Fitting an Antibody Fv to a Bacteroidota RNA-Binding Protein

A helical surface that mixes charged, polar and oily side chains sets a binder two tasks at once: covering the nonpolar parts, and finding partners for the polar groups it takes away from water. The site considered here is such a surface, on an RNA-binding protein from Bacteroidota, or possibly one domain of it.

Target sequence: MGAMSITDALKQVMESSGWKQRIHEIRLRRDWETIVGKTIARYTSELSLRSGRLTLGTSVAPLKQELHFAKDTIKANINEYYKETVVVEVIIR

Starting antibody Fv: VH: EVQLQQSGAELVRPGASVKLSCTASGFTSSVYFIHWVKQRPEQGLEWIGRIYLAIGSTRYAPKFQDKATITADTSSNTAYLQLSSLTSEDTAVYYCTRSLNVIPIEMDYWGQGTTLTVSS VL: DIQMTQTTSSLSASLGDRVTISCRASQDVGNFLNWYQQKPDGTVKLLIYYADRLESGVPSRFSGSGSGTDYSLTISNLEQEDIATYFCQQGTFRSSTFGGGTKLEIK

All structures and binding effects here are computed estimates that await testing in the laboratory. Residues are numbered sequentially along each chain, not by an antibody convention. Binder residues carry the label VH or VL, and unlabelled residues belong to the target. Each trial is compared with the parent sequence, the best design up to that point.

The first trial combines VH Y52L and VH E106Q, and it underperforms in silico. VH Y52, in CDR-H2, packs against N77 and hydrogen bonds to it, whereas leucine makes no lasting contact. VH E106, in CDR-H3, grazes K38 and T39, and the neutral glutamine grazes only T39. VH I103 also loses touch with A70. Either substitution could be responsible, and neither is kept.

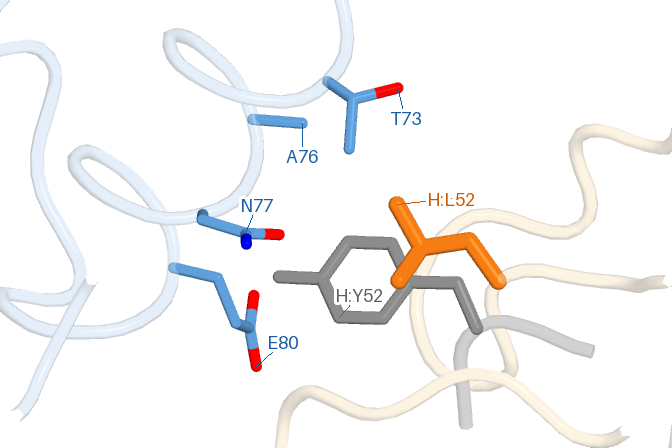
VH Y52L near target T73, A76, N77 and E80, with the old side chain in gray, the new one in orange and target residues in blue. Each close-up shows one of several predicted models, with close polar atoms joined by dashes; some don't hold up in repeat predictions, and the text doesn't count them.

Pairing VH Y52F with VL F32Y makes the Fv far less likely to bind, by the model. One substitution removes a hydroxyl beside N77. The other adds one in CDR-L1, where VL F32 lies against P62, L63 and E66. Burying a hydroxyl against proline and leucine could be costly, but the variant cannot be placed reliably on the target, and the two effects cannot be separated.

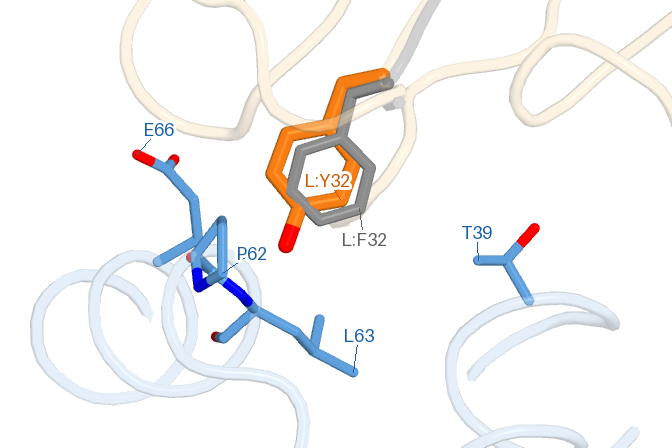
VL F32Y beside target T39, P62, L63 and E66.

VH I55V leaves the score essentially unchanged. The CDR-H2 isoleucine only brushes A76, and valine, one carbon smaller, makes no persistent contact. So marginal a contact appears to contribute little, and the parent sequence stands.

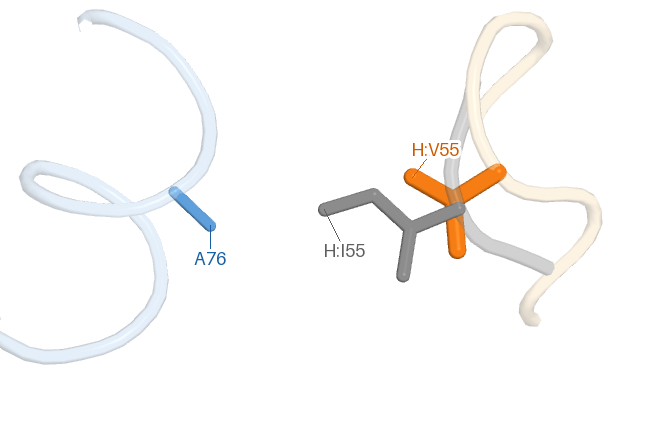
VH I55V near target A76.

The combination of VH N101Q, VH E106L and VL Y49K is inferior by the score. In the parent sequence, VH N101 of CDR-H3 rests on V36 and G37, while VH E106 and the framework residue VL Y49 flank K38. Removing an acid and adding a lysine near a target lysine plausibly creates repulsion, although no dependable structure emerges to confirm this.

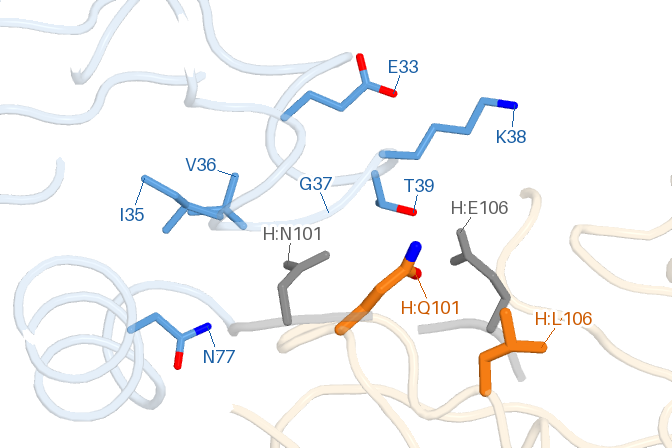
VH N101Q and VH E106L with the target stretch from I35 to T39, along with E33 and N77.

With VL Y50F, the design performs about as well as the parent sequence in silico. Phenylalanine packs against T39 and Y43 just as the CDR-L2 tyrosine does, which suggests that the ring provides the contact and the hydroxyl is dispensable. With no gain, tyrosine stays.

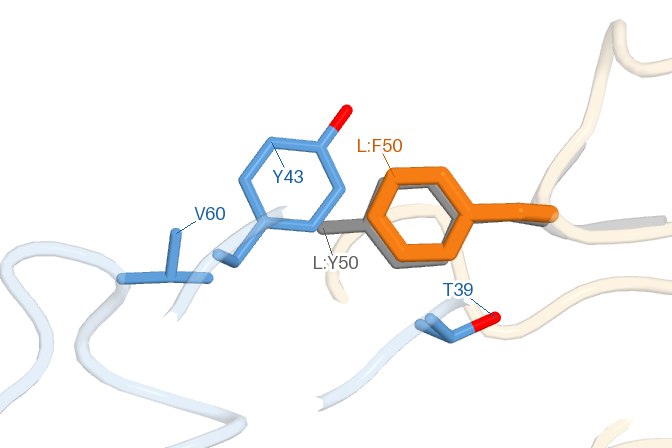
VL Y50F facing target T39, Y43 and V60.

VL Y50L together with VL T92Y lowers the modelled likelihood of binding. Leucine takes away the flat ring that meets T39 and Y43, and tyrosine adds bulk in CDR-L3, where threonine touches E66. Poorer packing and crowding are both possible causes, but the variant's position on the target is too uncertain to decide.

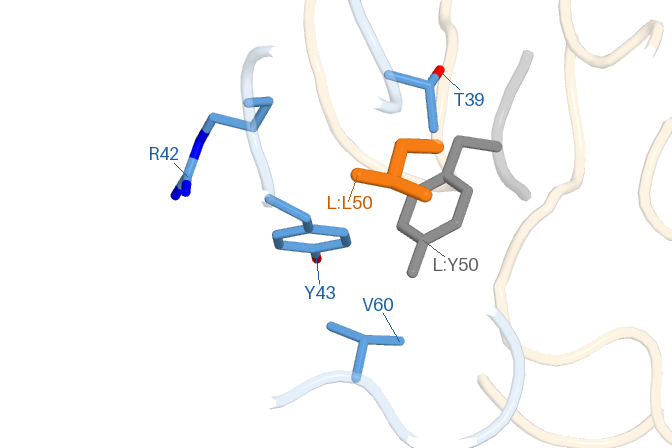
VL Y50L with target T39, R42, Y43 and V60.

A trial of VH A54D and VL F32L underperforms in silico. VH A54 sits against E80, so aspartate would bring two negative charges together. Leucine at VL 32 remains nonpolar but offers P62, L63 and E66 a smaller, branched surface. These explanations are inferred from the parent sequence, since no convincing complex is obtained.

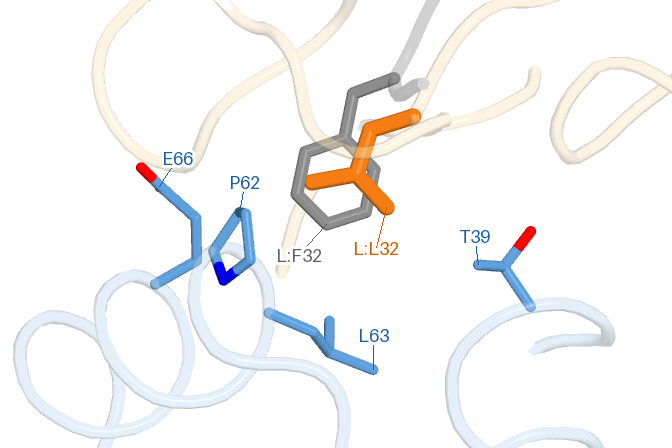
VL F32L next to target T39, P62, L63 and E66.

VH V31Y with VH Y52S is neither superior nor inferior by the score. In CDR-H1, the new tyrosine keeps valine's packing on N77 and Y81, reaches E80, and hydrogen bonds to the backbone of Y81. Serine, however, gives up the hold of VH Y52 on N77. VH I103 also leaves A70, and VL F93 leaves T73. Gains and losses may cancel, and the pair is not retained.

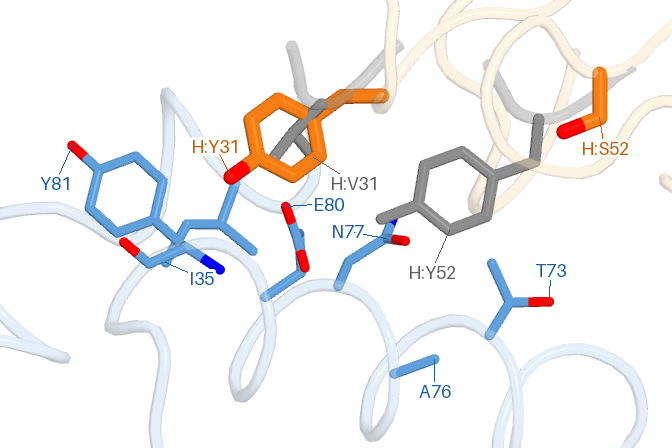
VH V31Y and VH Y52S among target T73, A76, N77, E80 and Y81.

After VH L100M, the Fv is about as likely to bind, by the model. The CDR-H3 leucine skims E33, T34, V36 and G37, and the more flexible methionine skims T34, I35 and N77. Exchanging one set of faint contacts for another seems to achieve little, so leucine remains.

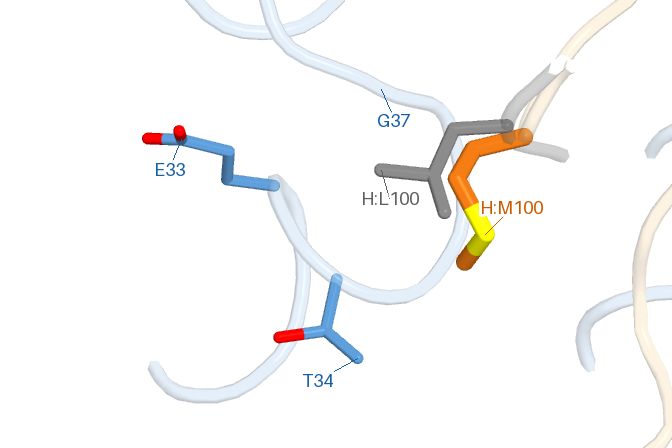
VH L100M near target E33, T34 and G37.

VL F32H, made alone, is far inferior by the score. Histidine keeps a flat ring but is smaller and much more polar than the phenylalanine covering P62, L63 and E66. No trustworthy binding geometry is found. The result suggests that this patch needs a hydrophobic partner and that aromatic character alone is insufficient.

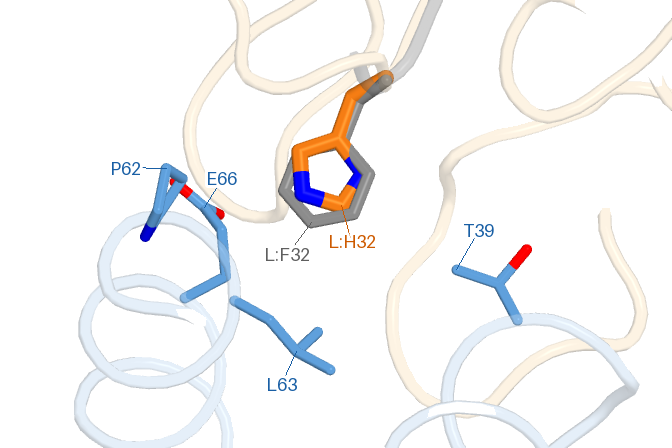
VL F32H alongside target T39, P62, L63 and E66.

Combining VH Y52L with VL Y49M makes no appreciable difference in silico. Leucine loses the hydrogen bond to N77 and only grazes that residue and T73, while methionine takes over the tyrosine's packing on K38. The N77 bond thus appears expendable in this setting. This casts some suspicion on VH E106Q in the first trial, though that substitution is never tested alone. The parent sequence is unchanged.

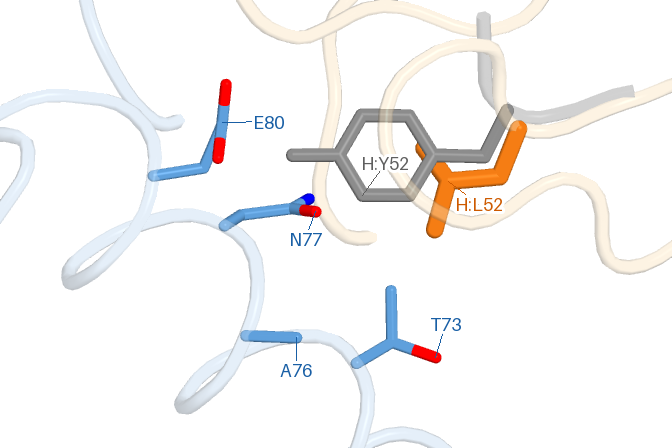
VH Y52L with target T73, A76, N77 and E80.

VH I105Y, VL Y49V and VL Y50R jointly give a design that is less likely to bind, by the model. VH I105 has no regular target contact to lose, but the two VL tyrosines cover K38, T39 and Y43. Valine shortens one side chain, and arginine brings positive charge toward an already basic stretch. Without a credible structure, the loss cannot be assigned to any one change.

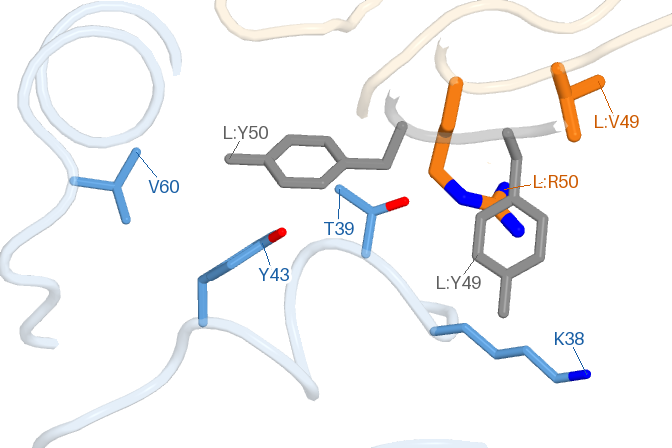
VL Y50R and VL Y49V opposite target K38, T39, Y43 and V60.

VL R53T ties with the parent sequence by the score. The CDR-L2 arginine packs against R42, placing like charges close together, and threonine makes no stable contact. Relief from repulsion may be offset by lost packing. The substitution is not adopted.

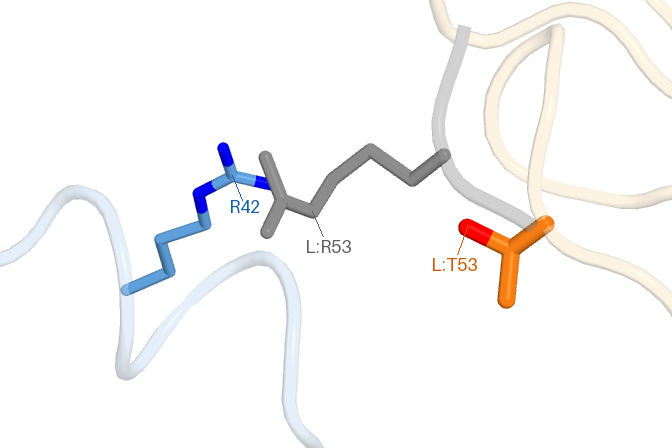
VL R53T near target R42.

The pair VH S29D and VL Y50Q underperforms in silico. VH S29, in CDR-H1, lies just within reach of Y81, whereas VL Y50 packs on T39 and Y43. Trading that ring for a flexible amide is a plausible cause, but the aspartate may contribute, and the model yields no reliable arrangement.

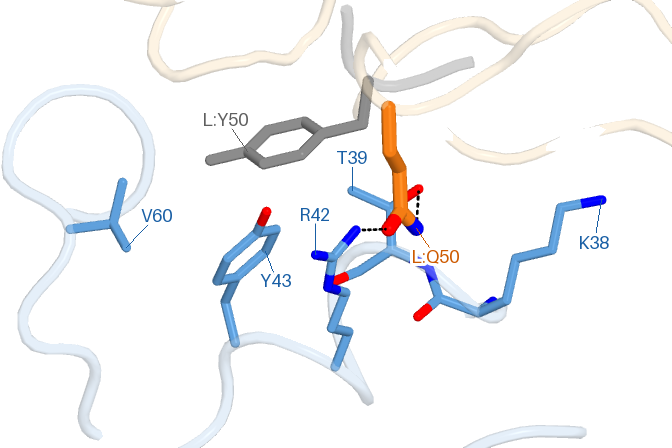
VL Y50Q with target K38, T39, R42, Y43 and V60.

By the model, VL Y50K is much less likely to bind. Lysine removes the ring from T39 and Y43 and introduces a positive charge near K38, and the Fv no longer settles into a clear position. This single substitution shows how sensitive the prediction is to VL 50. Of the replacements tried there, only phenylalanine holds level, consistent with a need for an aromatic ring.

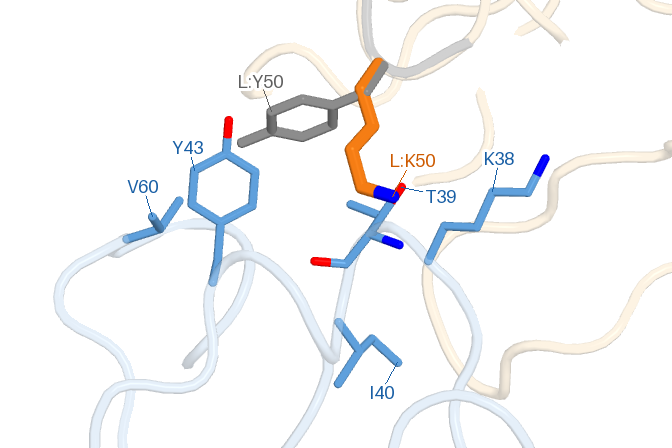
VL Y50K, laid onto the earlier design's pose, with target K38, T39, I40, Y43 and V60.

VH I103V with VL R53N outperforms the parent sequence in silico. Asparagine removes the like-charge pairing while still packing on R42, and it hydrogen bonds to both R42 and Y43. In CDR-H3, valine keeps isoleucine's contact with E66 but not with A70. Elsewhere VH L100 settles onto G37, VL F93 leaves T73, and VL R94 loses its salt bridge to E66. The new hydrogen bonds, which threonine at VL 53 does not make, offer an explanation, but the valine may share the credit. Both substitutions enter the parent sequence.

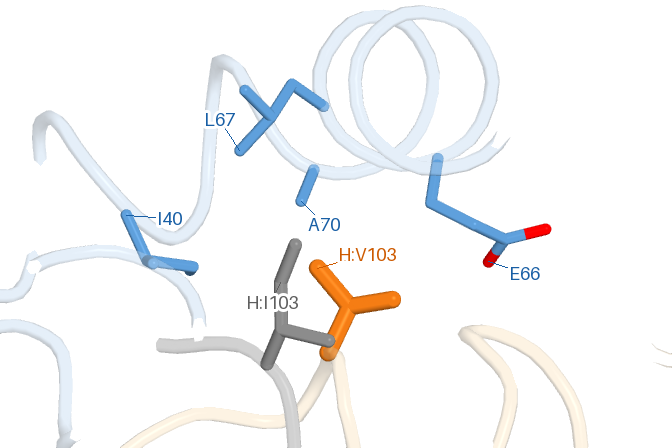
VH I103V among target I40, E66, L67 and A70.

Adding VH I55T, VL A51T and VL S96A gives a design that is superior by the score. None of the new side chains contacts the target consistently, and of the old ones only VH I55 brushes it, at A76. Instead, VH E106 gains hydrogen bonds to the backbone of K38 and T39 and packs on T39. Packing is lost between VH N101 and I40, VH V102 and T73, and VL N53 and R42. The effect may be an indirect shift of the loops, since contacts at the substituted positions do not explain it. All three are carried forward.

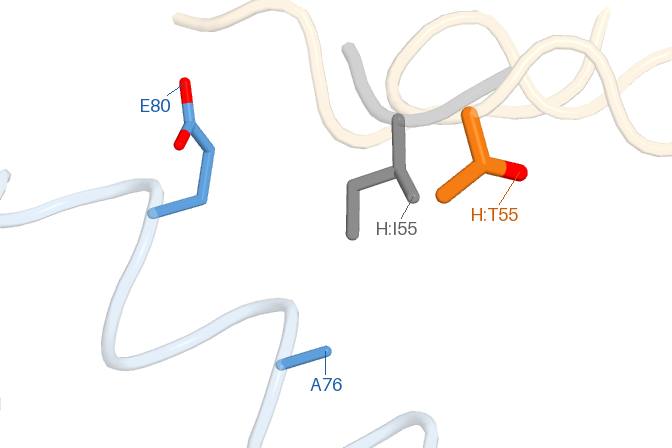
VH I55T near target A76 and E80.

VH P104N raises the modelled likelihood of binding. The CDR-H3 proline packs on T39, but its side chain cannot hydrogen bond. Asparagine keeps the packing and adds a hydrogen bond to T39. VH N101 and VH V103 now meet I40, while VH V103 leaves E66 and VH E106 stops packing on T39. The gain probably reflects the new polar partner, perhaps helped by a backbone freed from proline's constraint. The substitution is kept.

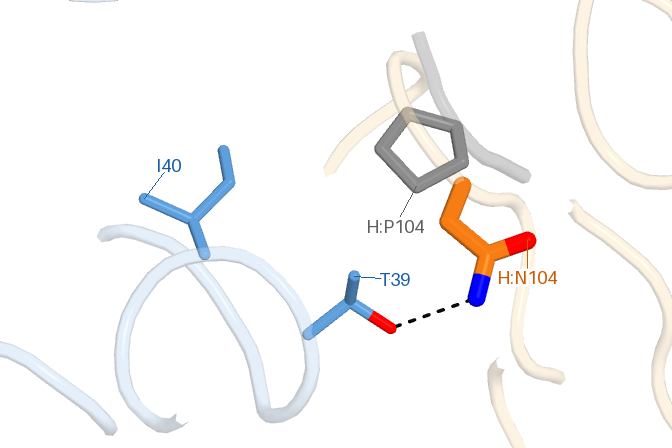
VH P104N beside target T39 and I40.

That variant is the best design overall. It carries VH I55T, I103V and P104N with VL A51T, R53N and S96A, far outperforms the starting Fv in silico, and has a confidently predicted interface.

Final sequence: VH: EVQLQQSGAELVRPGASVKLSCTASGFTSSVYFIHWVKQRPEQGLEWIGRIYLATGSTRYAPKFQDKATITADTSSNTAYLQLSSLTSEDTAVYYCTRSLNVVNIEMDYWGQGTTLTVSS VL: DIQMTQTTSSLSASLGDRVTISCRASQDVGNFLNWYQQKPDGTVKLLIYYTDNLESGVPSRFSGSGSGTDYSLTISNLEQEDIATYFCQQGTFRSATFGGGTKLEIK

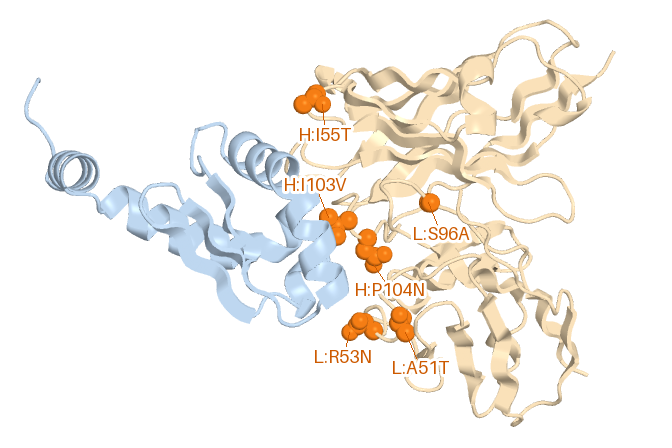
The whole final complex, with the target in pale blue, the binder in pale orange and side chains that differ from the start as orange spheres.

The predictions favor a binder that holds the stretch from V36 to Y43 with short polar and acidic side chains. Asparagine at VH 101 bonds to the backbone of V36, asparagine at VH 104 to T39, and asparagine at VL 53 to R42 and Y43. VH E106 bonds to K38 and T39, while VH D108 and VL E55 form salt bridges with K38. Nonpolar packing completes the fit, with phenylalanine at VL 32 over P62, L63 and E66, an aromatic ring at VL 50 over T39, Y43 and V60, VL Y49 along K38, and VH V103 against I40. Contacts from VH V31, Y52 and A54 around N77, E80 and Y81 extend the interface, and VH 31 and 52 appear to allow some variation. The clearest things to avoid are a polar ring at VL 32, loss of the ring at VL 50, and added positive charge near K38 and R42.